Engineer: The target is a thiol-disulfide isomerase/thioredoxin from Oxalobacteraceae: MPVLIIDNENRPQLAQILAEDGWVVACLCAAWCGSCREYQTSFTALAHRHPDTRFVWIDIEDQADLMDDLDVDNFPTLLIQRGQIVTFLGPVELDLRLAERIFLAQHTKNPAELAADAFSTAERRKWQSNGNLVLRLQNSASKMSAE

The starting antibody Fv is: VH: EVQLVQSGPELKKPGASVKVSCKASGYTFTENKINWVRQAPGQGLEWMGWIQTSNSKTTYADDFKGRFVFSLDTSVSTAYLQISSLKAEDTAVYYCERRREDNNWGQGTLVTVSS VL: DIQVTQSPSSLSASVGDRVTITCITSTDKKDELNWYQQKPGKVPKLLISGASILEPGVPSRFSGSGSGTDFTLTISSLQPEDVATYYCLQISLRSSTFGQGTKVEIK

Computed backbone of the complex, before any changes:
């Protein structure tokens, strides 16, 4: 599958995947970031190797209403989520092989293991409140509907 | 083709106000920040801050908090820099700048403050 | 705010010389470091993004290197058209900071 570049028209597609307890791998970047542009080839290759998972590209400045309060210090940053559980959130200085190792370390766990890991440390608990795309998509949709 | 076209040069007296415009074309205006950069005569570049065009949020560098105000009119794809209580040291070229996959600069606007 | 120290403030070199300009940043966070060229009376032009990525149309004699807090712009063989002031820029989500600039002249 091609990488889905998130915009205001396709956010419902991302929300649907997560509502169905699906896997999402997001690369968080900004258009001015040269390191991100260089990484894009590796991320696309990773997406082709794992067609059962949705790989998305989020420019956090273009999607500021969705992402602007997430504390991301470095680009590129990888966010991996299954359904309502954020399984990884962190900066990546990666070739394809290291990113794939991180993904498979999450993807091979069962739901009980994922849930246990998600709440195992203070950092991982912060991922659930701060990085959770389900919550962020819901909050963004609420603001648009209130008009 | 992306273009940033700024308003013409301004000659002002100390204490007056000035508003510099930066009209964007060739892209979707609400997708980016617009940066403002100052260059006094014979001096280096100074980042003044940015305005997020999707929501009007601003950030100002420390030296530019106060008399410098960024604003937008999205209906005409234009960003503004307003400087109040002008001082002689505000004499400079003011640039607007866009950063994406490419990098785009306005042509600069000379503001001269002279008694 | 992040501080950026650029050196030297000026230099004079002969055509064909290797020229090196440095920027040191106040934080080792992985931020983007860009290099700009500004010729007299012109707007700045982006040369290098991401510390080392040469922008399209920029001659191959320009290169960038460095990581962490120490960054270098190199002109491998100075040409007459390279007379300009060079700036580094550190970019983060929340702010940007230019170095003080380096004026390059031909002697």
């Amino acid at each position: 599958m091609p990488v889905l570049i998130i915009d205001n028209e396709n956010r419902p597609q991302l929300a649907q995947i997560l509502a169905e307890d699906g896997w999402v791998v997001a690369c968080l970047c900004a258009a001015w970031c040269g390191s991100c542009r260089e990484y894009q080839t590796s991320f696309t290759a990773l997406a082709h190797r794992h067609p059962d998972t949705r790989f998305v590209w989020i420019d956090i400045e273009d999607q500021a209403d969705l992402m602007d309060d997430l504390d991301v210090d470095n680009f590129p940053t990888l966010l991996i989520q299954r359904g309502q559980i954020v399984t990884f959130l962190g900066p990546v200085e990666l070739d394809l092989r290291l990113a794939e190792r991180i993904f498979l370390a999450q993807h091979t766990k069962n739901p009980a293991e994922l849930a246990a890991d998600a709440f195992s440390t203070a950092e991982r608990r912060k991922w659930q409140s701060n990085g959770n795309l389900v919550l962020r998509l819901q909050n963004s949709a609420s603001k648009m509907s209130a008009e | 083709e992306v273009q940033l076209v700024q308003s013409g040069p301004e000659l002002k007296k100390p204490g007056a106000s000035v508003k510099v415009s930066c009209k964007a074309s060739g892209y979707t205006f609400t997708e980016n920040k617009i940066n403002w950069v100052r260059q006094a005569p014979g001096q280096g570049l100074e980042w003044m801050g940015w305005i997020q065009t999707s929501n009007s949020k601003t950030t100002y560098a420390d030296d530019f908090k106060g008399r410098f105000v960024f604003s937008l009119d999205t209906s005409v794809s234009t960003a503004y820099l307003q400087i109040s209580s002008l001082k002689a040291e505000d004499t400079a070229v003011y640039y607007c700048e866009r950063r994406r996959e490419d990098n785009n600069w306005g042509q600069g606007t000379l503001v001269t403050v002279s008694s | 705010d992040i501080q950026v120290t650029q050196s030297p403030s000026s230099l004079s070199a002969s055509v064909g010389d290797r020229v090196t300009i440095t920027c040191i940043t106040s934080t080792d966070k992985k931020d983007e470091l860009n290099w700009y060229q500004q010729k007299p009376g012109k707007v700045p032009k982006l040369l290098i993004s991401g510390a080392s990525i040469l922008e399209p149309g920029v001659p191959s004699r320009f290169s960038g290197s460095g990581s962490g807090t120490d960054f270098t712009l190199t002109i491998s063989s100075l040409q007459p058209e390279d007379v300009a002031t060079y700036y580094c820029l550190q970019i983060s989500l929340r702010s940007s900071t230019f170095g003080q600039g380096t004026k390059v002249e031909i002697k």

How does it sit?

Analyst: H: and L: mark the antibody's heavy and light chains, each numbered sequentially; unprefixed residues are the target's. H:Lys33, H:Lys57, H:Arg100, L:Lys29 and L:Arg94 form salt bridges along an acidic stretch from Asp59 to Asp73, while H:Arg99, L:Glu32 and L:Ile91 rest against Trp32. All structures and outcomes here are computed, so experiments might disagree.

Engineer: What do H:asparagine 32 to arginine and L:glutamate 55 to phenylalanine do to the interaction?

Analyst: They loosen it greatly in the prediction. The old residues only graze Asp62 and Arg37, respectively. Both replacements are bulkier, but the candidate has no reliable pose, so the cause is unclear.

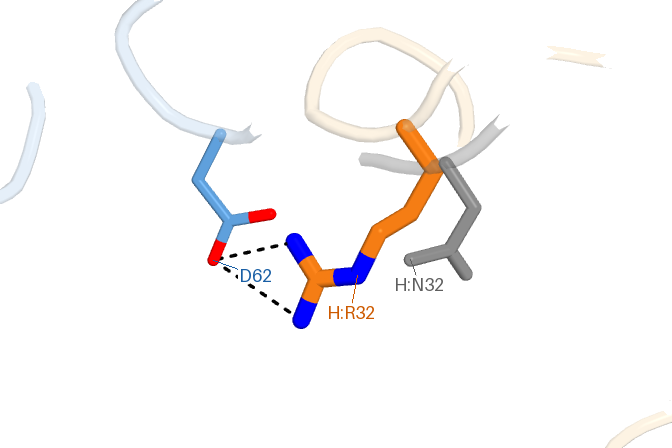
H:asparagine 32 to arginine near Asp62, with old side chains gray, new ones orange and target residues blue. In every panel, a dashed line is a polar contact in that particular model; only those that persist from model to model count as bonds in the text.

Engineer: Should I expect H:serine 54 to arginine with L:leucine 93 to isoleucine to change binding?

Analyst: Yes, for the better, as modelled. In CDR-H2, serine hardly reaches Ala64, whereas arginine hydrogen-bonds to the Asp62 backbone, despite the like charge of nearby Arg11. In CDR-L3, isoleucine keeps Phe75 and trades Ile60 for Val72 and Asp73. Either swap could be responsible, and both enter the baseline.

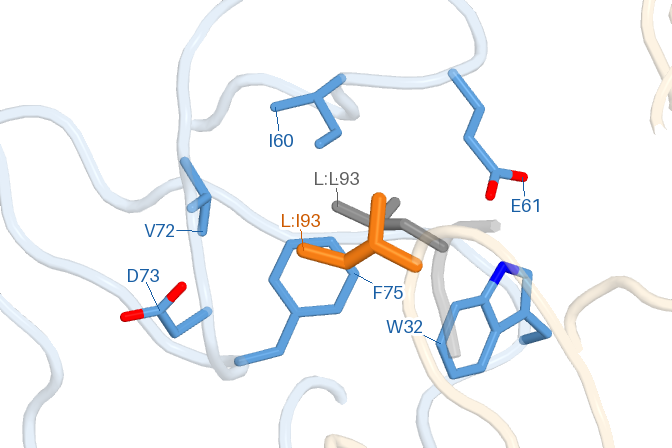
L:leucine 93 to isoleucine among Ile60, Val72, Asp73 and Phe75.

Engineer: Do H:glutamate 31 to asparagine and H:asparagine 32 to glycine weaken the interaction?

Analyst: No, it is predicted to tighten. H:Asn31 settles against Asp62, which glutamate only brushed, and H:Gly32 adds a backbone hydrogen bond to it. Shedding a negative charge and a side chain plausibly lets CDR-H1 approach this acid. Both carry forward.

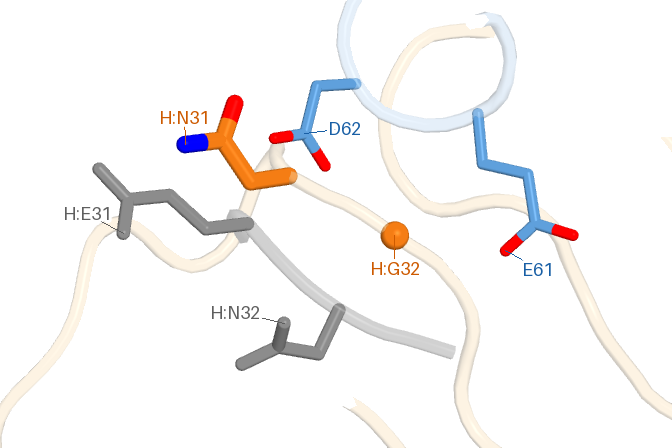
H:glutamate 31 to asparagine and H:asparagine 32 to glycine beside Glu61 and Asp62.

Engineer: Would H:asparagine 55 to glycine, H:glutamate 101 to aspartate, L:lysine 30 to leucine and L:isoleucine 93 to leucine bind better or worse than the baseline?

Analyst: Far worse, by prediction. H:Gly55 loses a hydrogen bond to Asp68, L:Leu30 loses a backbone hydrogen bond to Asn74, and L:Leu93 leaves Asp73 and Asn74 for Ile60. A new backbone bond between H:Asp101 and Ala31 apparently cannot compensate.

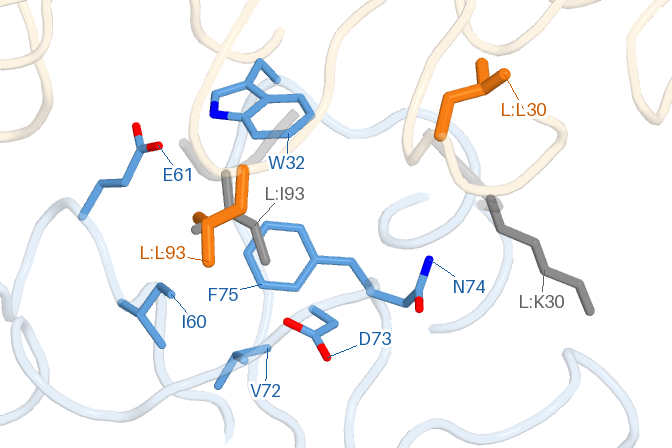
L:isoleucine 93 to leucine and L:lysine 30 to leucine near Ile60 and Val72 through Phe75.

Engineer: Do L:lysine 30 to phenylalanine and L:serine 92 to threonine improve binding?

Analyst: No, computed binding stays about the same, so the baseline stands. Threonine skims Trp32 as serine does. Phenylalanine loses the Asn74 backbone bond, suggesting that bond is dispensable or offset by new heavy-chain packing on Ala64 and Trp32.

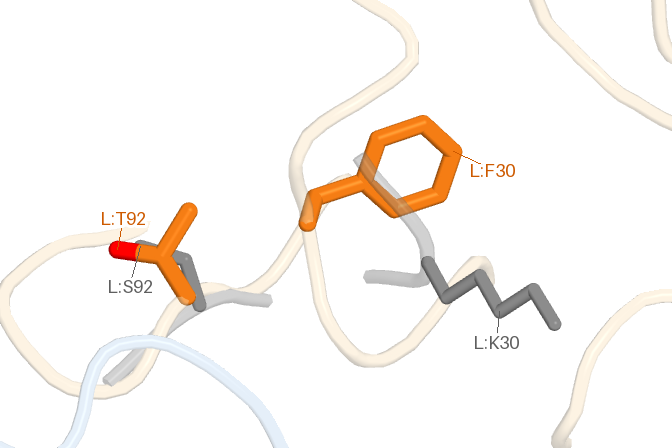
L:lysine 30 to phenylalanine and L:serine 92 to threonine, with the old binder overlaid on the new pose and no target residue close enough to draw.

Engineer: Is affinity lower with H:asparagine 31 to lysine, H:asparagine 55 to arginine, H:arginine 100 to leucine and L:glutamate 32 to isoleucine?

Analyst: Yes, predicted affinity is much lower, and no dependable pose emerges. Leucine cannot reproduce H:Arg100's salt bridge to Asp62, nor can isoleucine's side chain hydrogen-bond to the Gly34 backbone in place of L:Glu32. The asparagines' contacts with Asp62 and Asp68 are also at stake, so blame is uncertain.

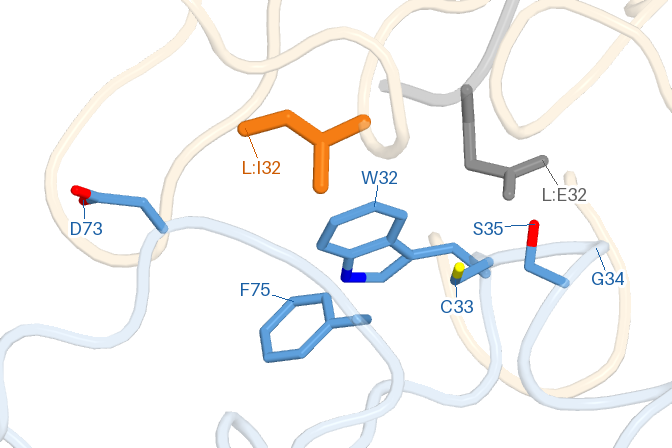
L:glutamate 32 to isoleucine beside Trp32, Cys33, Gly34 and Ser35.

Engineer: What happens with L:lysine 29 to glutamate and L:isoleucine 91 to leucine?

Analyst: Nothing notable; the modelled interaction holds, and neither is kept. L:Lys29 by now only grazes Asp73 and Asn74, so glutamate, which makes no lasting contact, probably forfeits little. Leucine covers Trp32 much as isoleucine does.

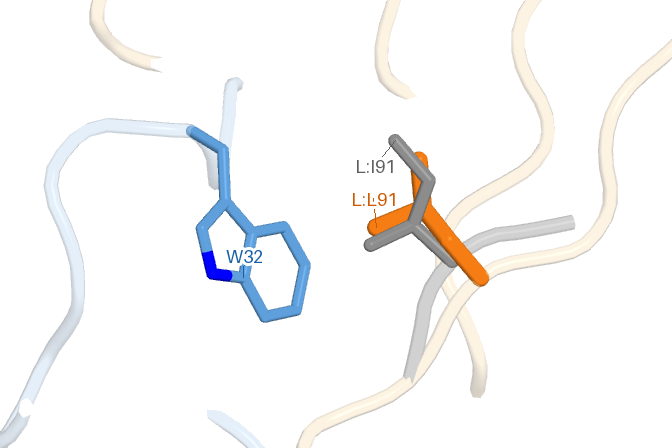
L:isoleucine 91 to leucine against Trp32.

Engineer: Should H:asparagine 31 to glutamate with H:arginine 100 to tyrosine leave binding intact?

Analyst: No, it is expected to worsen. Glutamate puts a negative charge beside Asp62. Tyrosine, in CDR-H3, still packs against Ala31 but replaces the Asp62 salt bridge with a hydrogen bond. Both swaps plausibly make this acid less welcome.

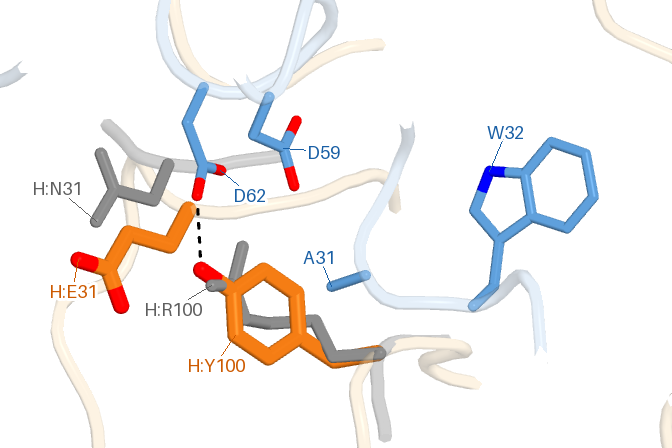
H:arginine 100 to tyrosine and H:asparagine 31 to glutamate around Ala31, Asp59 and Asp62.

Engineer: Do H:arginine 54 to tyrosine and L:isoleucine 91 to phenylalanine weaken the interaction?

Analyst: Yes, sharply, in the prediction. In the baseline, H:Arg54 bonds to Asn8 and the Asp62 backbone and pairs with Asp65; tyrosine merely leans on Asp65. Phenylalanine still meets Trp32, but its bulk may disturb L:Ile93, which loses Asp73 and Asn74. H:Gly32's bond to Asp62 also goes.

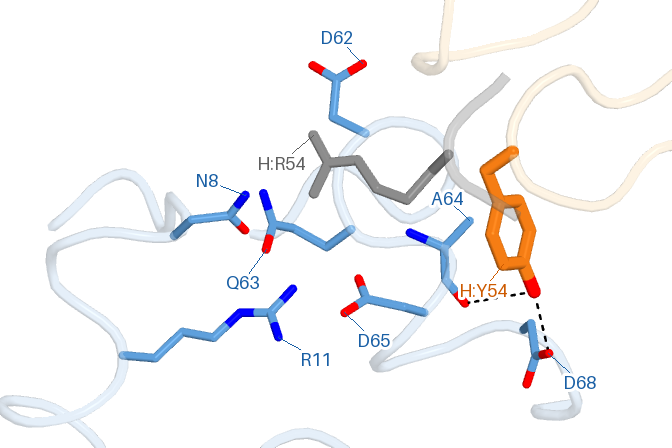
H:arginine 54 to tyrosine near Asn8, Arg11, Asp62 and Asp65.

Engineer: How would H:asparagine 31 to glutamate, H:arginine 54 to serine, L:lysine 30 to proline and L:isoleucine 93 to leucine compare with the baseline?

Analyst: Predicted binding is far worse. Three of these undo adopted swaps: like charges meet at Asp62, serine loses arginine's polar network, and leucine retreats to Ile60 and Phe75. Proline gives up Asn74, and H:Lys57 loses its bridge to Asp68.

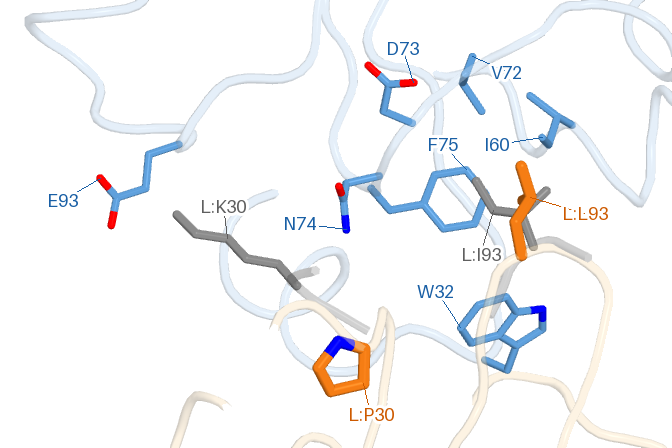
L:isoleucine 93 to leucine and L:lysine 30 to proline near Ile60, Asn74, Phe75 and Glu93.

Engineer: Does binding improve with H:asparagine 103 to serine, L:aspartate 31 to threonine, L:glutamate 55 to glutamine and L:arginine 94 to lysine?

Analyst: Yes, computed binding goes up, and all four join the baseline. The swapped residues' contacts don't explain it: lysine keeps arginine's bridges to Asp71 and Asp73, and the others make no persistent contact. Removing two acids may suit this acidic surface. Elsewhere, H:Arg100 regains Asp59 and L:Ile93 reaches Trp32, though hydrogen bonds to Asn74 and Arg37 disappear.

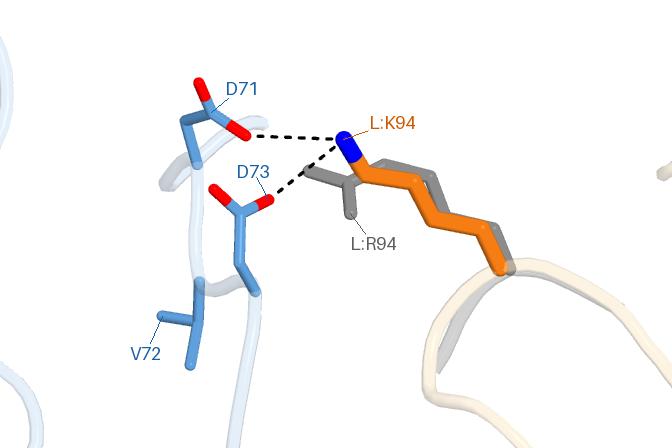
L:arginine 94 to lysine beside Asp71, Val72 and Asp73.

Engineer: Do H:glutamine 52 to glycine and L:serine 92 to threonine cost affinity?

Analyst: No, predicted affinity is about level, and the baseline stays. Both positions look peripheral: glycine drops a faint touch on Ala64, and threonine keeps one on Trp32. H:Arg54 loses its Asp65 bridge, perhaps balanced by its new packing on Ala64 and L:Ser49 bonding to Arg37.

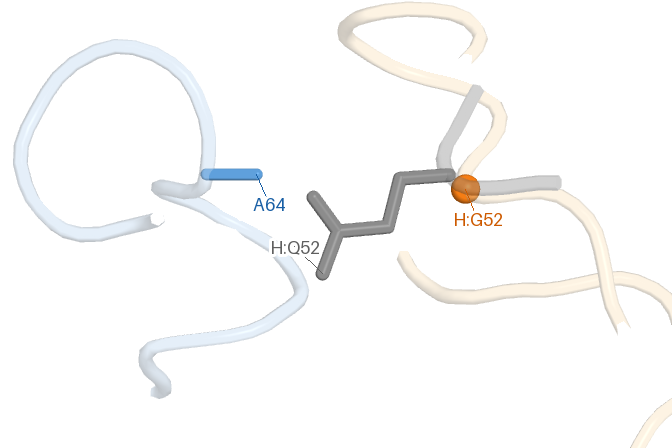
H:glutamine 52 to glycine near Ala64.

Engineer: What do H:arginine 99 to valine, H:arginine 100 to phenylalanine, L:lysine 30 to leucine and L:serine 92 to alanine do?

Analyst: They loosen the modelled interaction greatly. Valine packs more closely on Trp32, and alanine loses only a slight contact there. But phenylalanine, while keeping Ala31, abandons the Asp59 and Asp62 bridges, and leucine abandons L:Lys30's bridge to Glu93. Hydrophobic packing seems a poor substitute for these charge pairs.

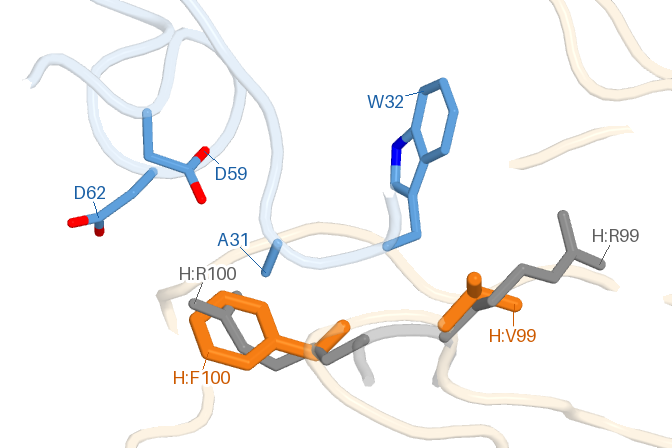
H:arginine 100 to phenylalanine and H:arginine 99 to valine near Ala31, Trp32, Asp59 and Asp62.

Engineer: Should I expect H:asparagine 55 to serine, H:arginine 100 to leucine, L:lysine 29 to histidine and L:isoleucine 91 to glycine to change binding?

Analyst: Yes, much for the worse, and the prediction yields no trustworthy pose. H:Asn55 and L:Lys29 touch the target only lightly, so likelier causes are removing the charge that pairs with Asp59 and Asp62, and the side chain covering Trp32.

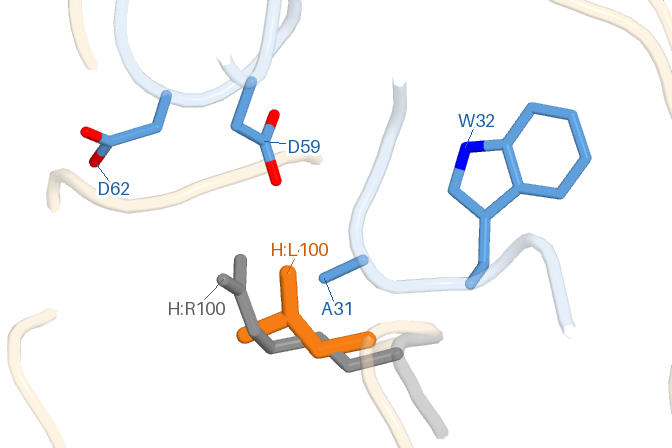
H:arginine 100 to leucine near Ala31, Trp32, Asp59 and Asp62.

Engineer: Which design comes out best?

Analyst: The current baseline, predicted to bind far better than the start, with a confidently modelled interface: VH: EVQLVQSGPELKKPGASVKVSCKASGYTFTNGKINWVRQAPGQGLEWMGWIQTRNSKTTYADDFKGRFVFSLDTSVSTAYLQISSLKAEDTAVYYCERRREDSNWGQGTLVTVSS VL: DIQVTQSPSSLSASVGDRVTITCITSTDKKTELNWYQQKPGKVPKLLISGASILQPGVPSRFSGSGSGTDFTLTISSLQPEDVATYYCLQISIKSSTFGQGTKVEIK

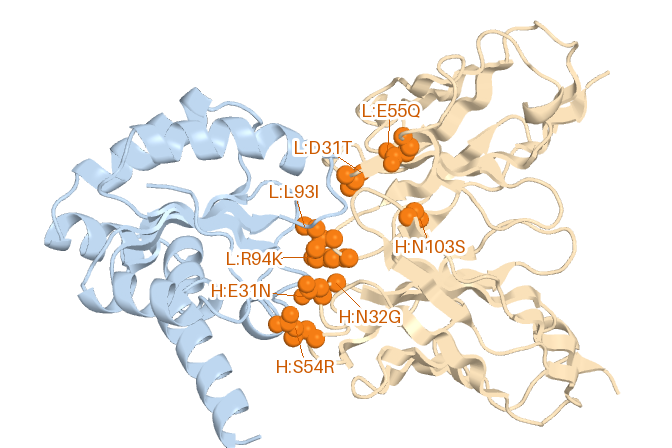
The final complex, with the target pale blue, the binder pale orange and side chains changed from the start as orange spheres.

Engineer: What does this target want from a binder?

Analyst: The predictions favor positive side chains facing its acids: H:Arg100 at Asp59 and Asp62, H:Arg54 at Asp65, H:Lys33 at Glu61, H:Lys57 at Asp68, and L:Lys94 at Asp71 and Asp73. Beside Asp62, they favor neutral H:Asn31 and tiny H:Gly32. Around Trp32 and Phe75, they favor aliphatic packing from L:Ile93 and isoleucine or leucine at L:91, with polar L:Glu32 reaching the Gly34 backbone.

They disfavor an acid at H:31 and uncharged replacements for H:Arg54 or H:Arg100. These swaps always come with others, so each preference is an inference.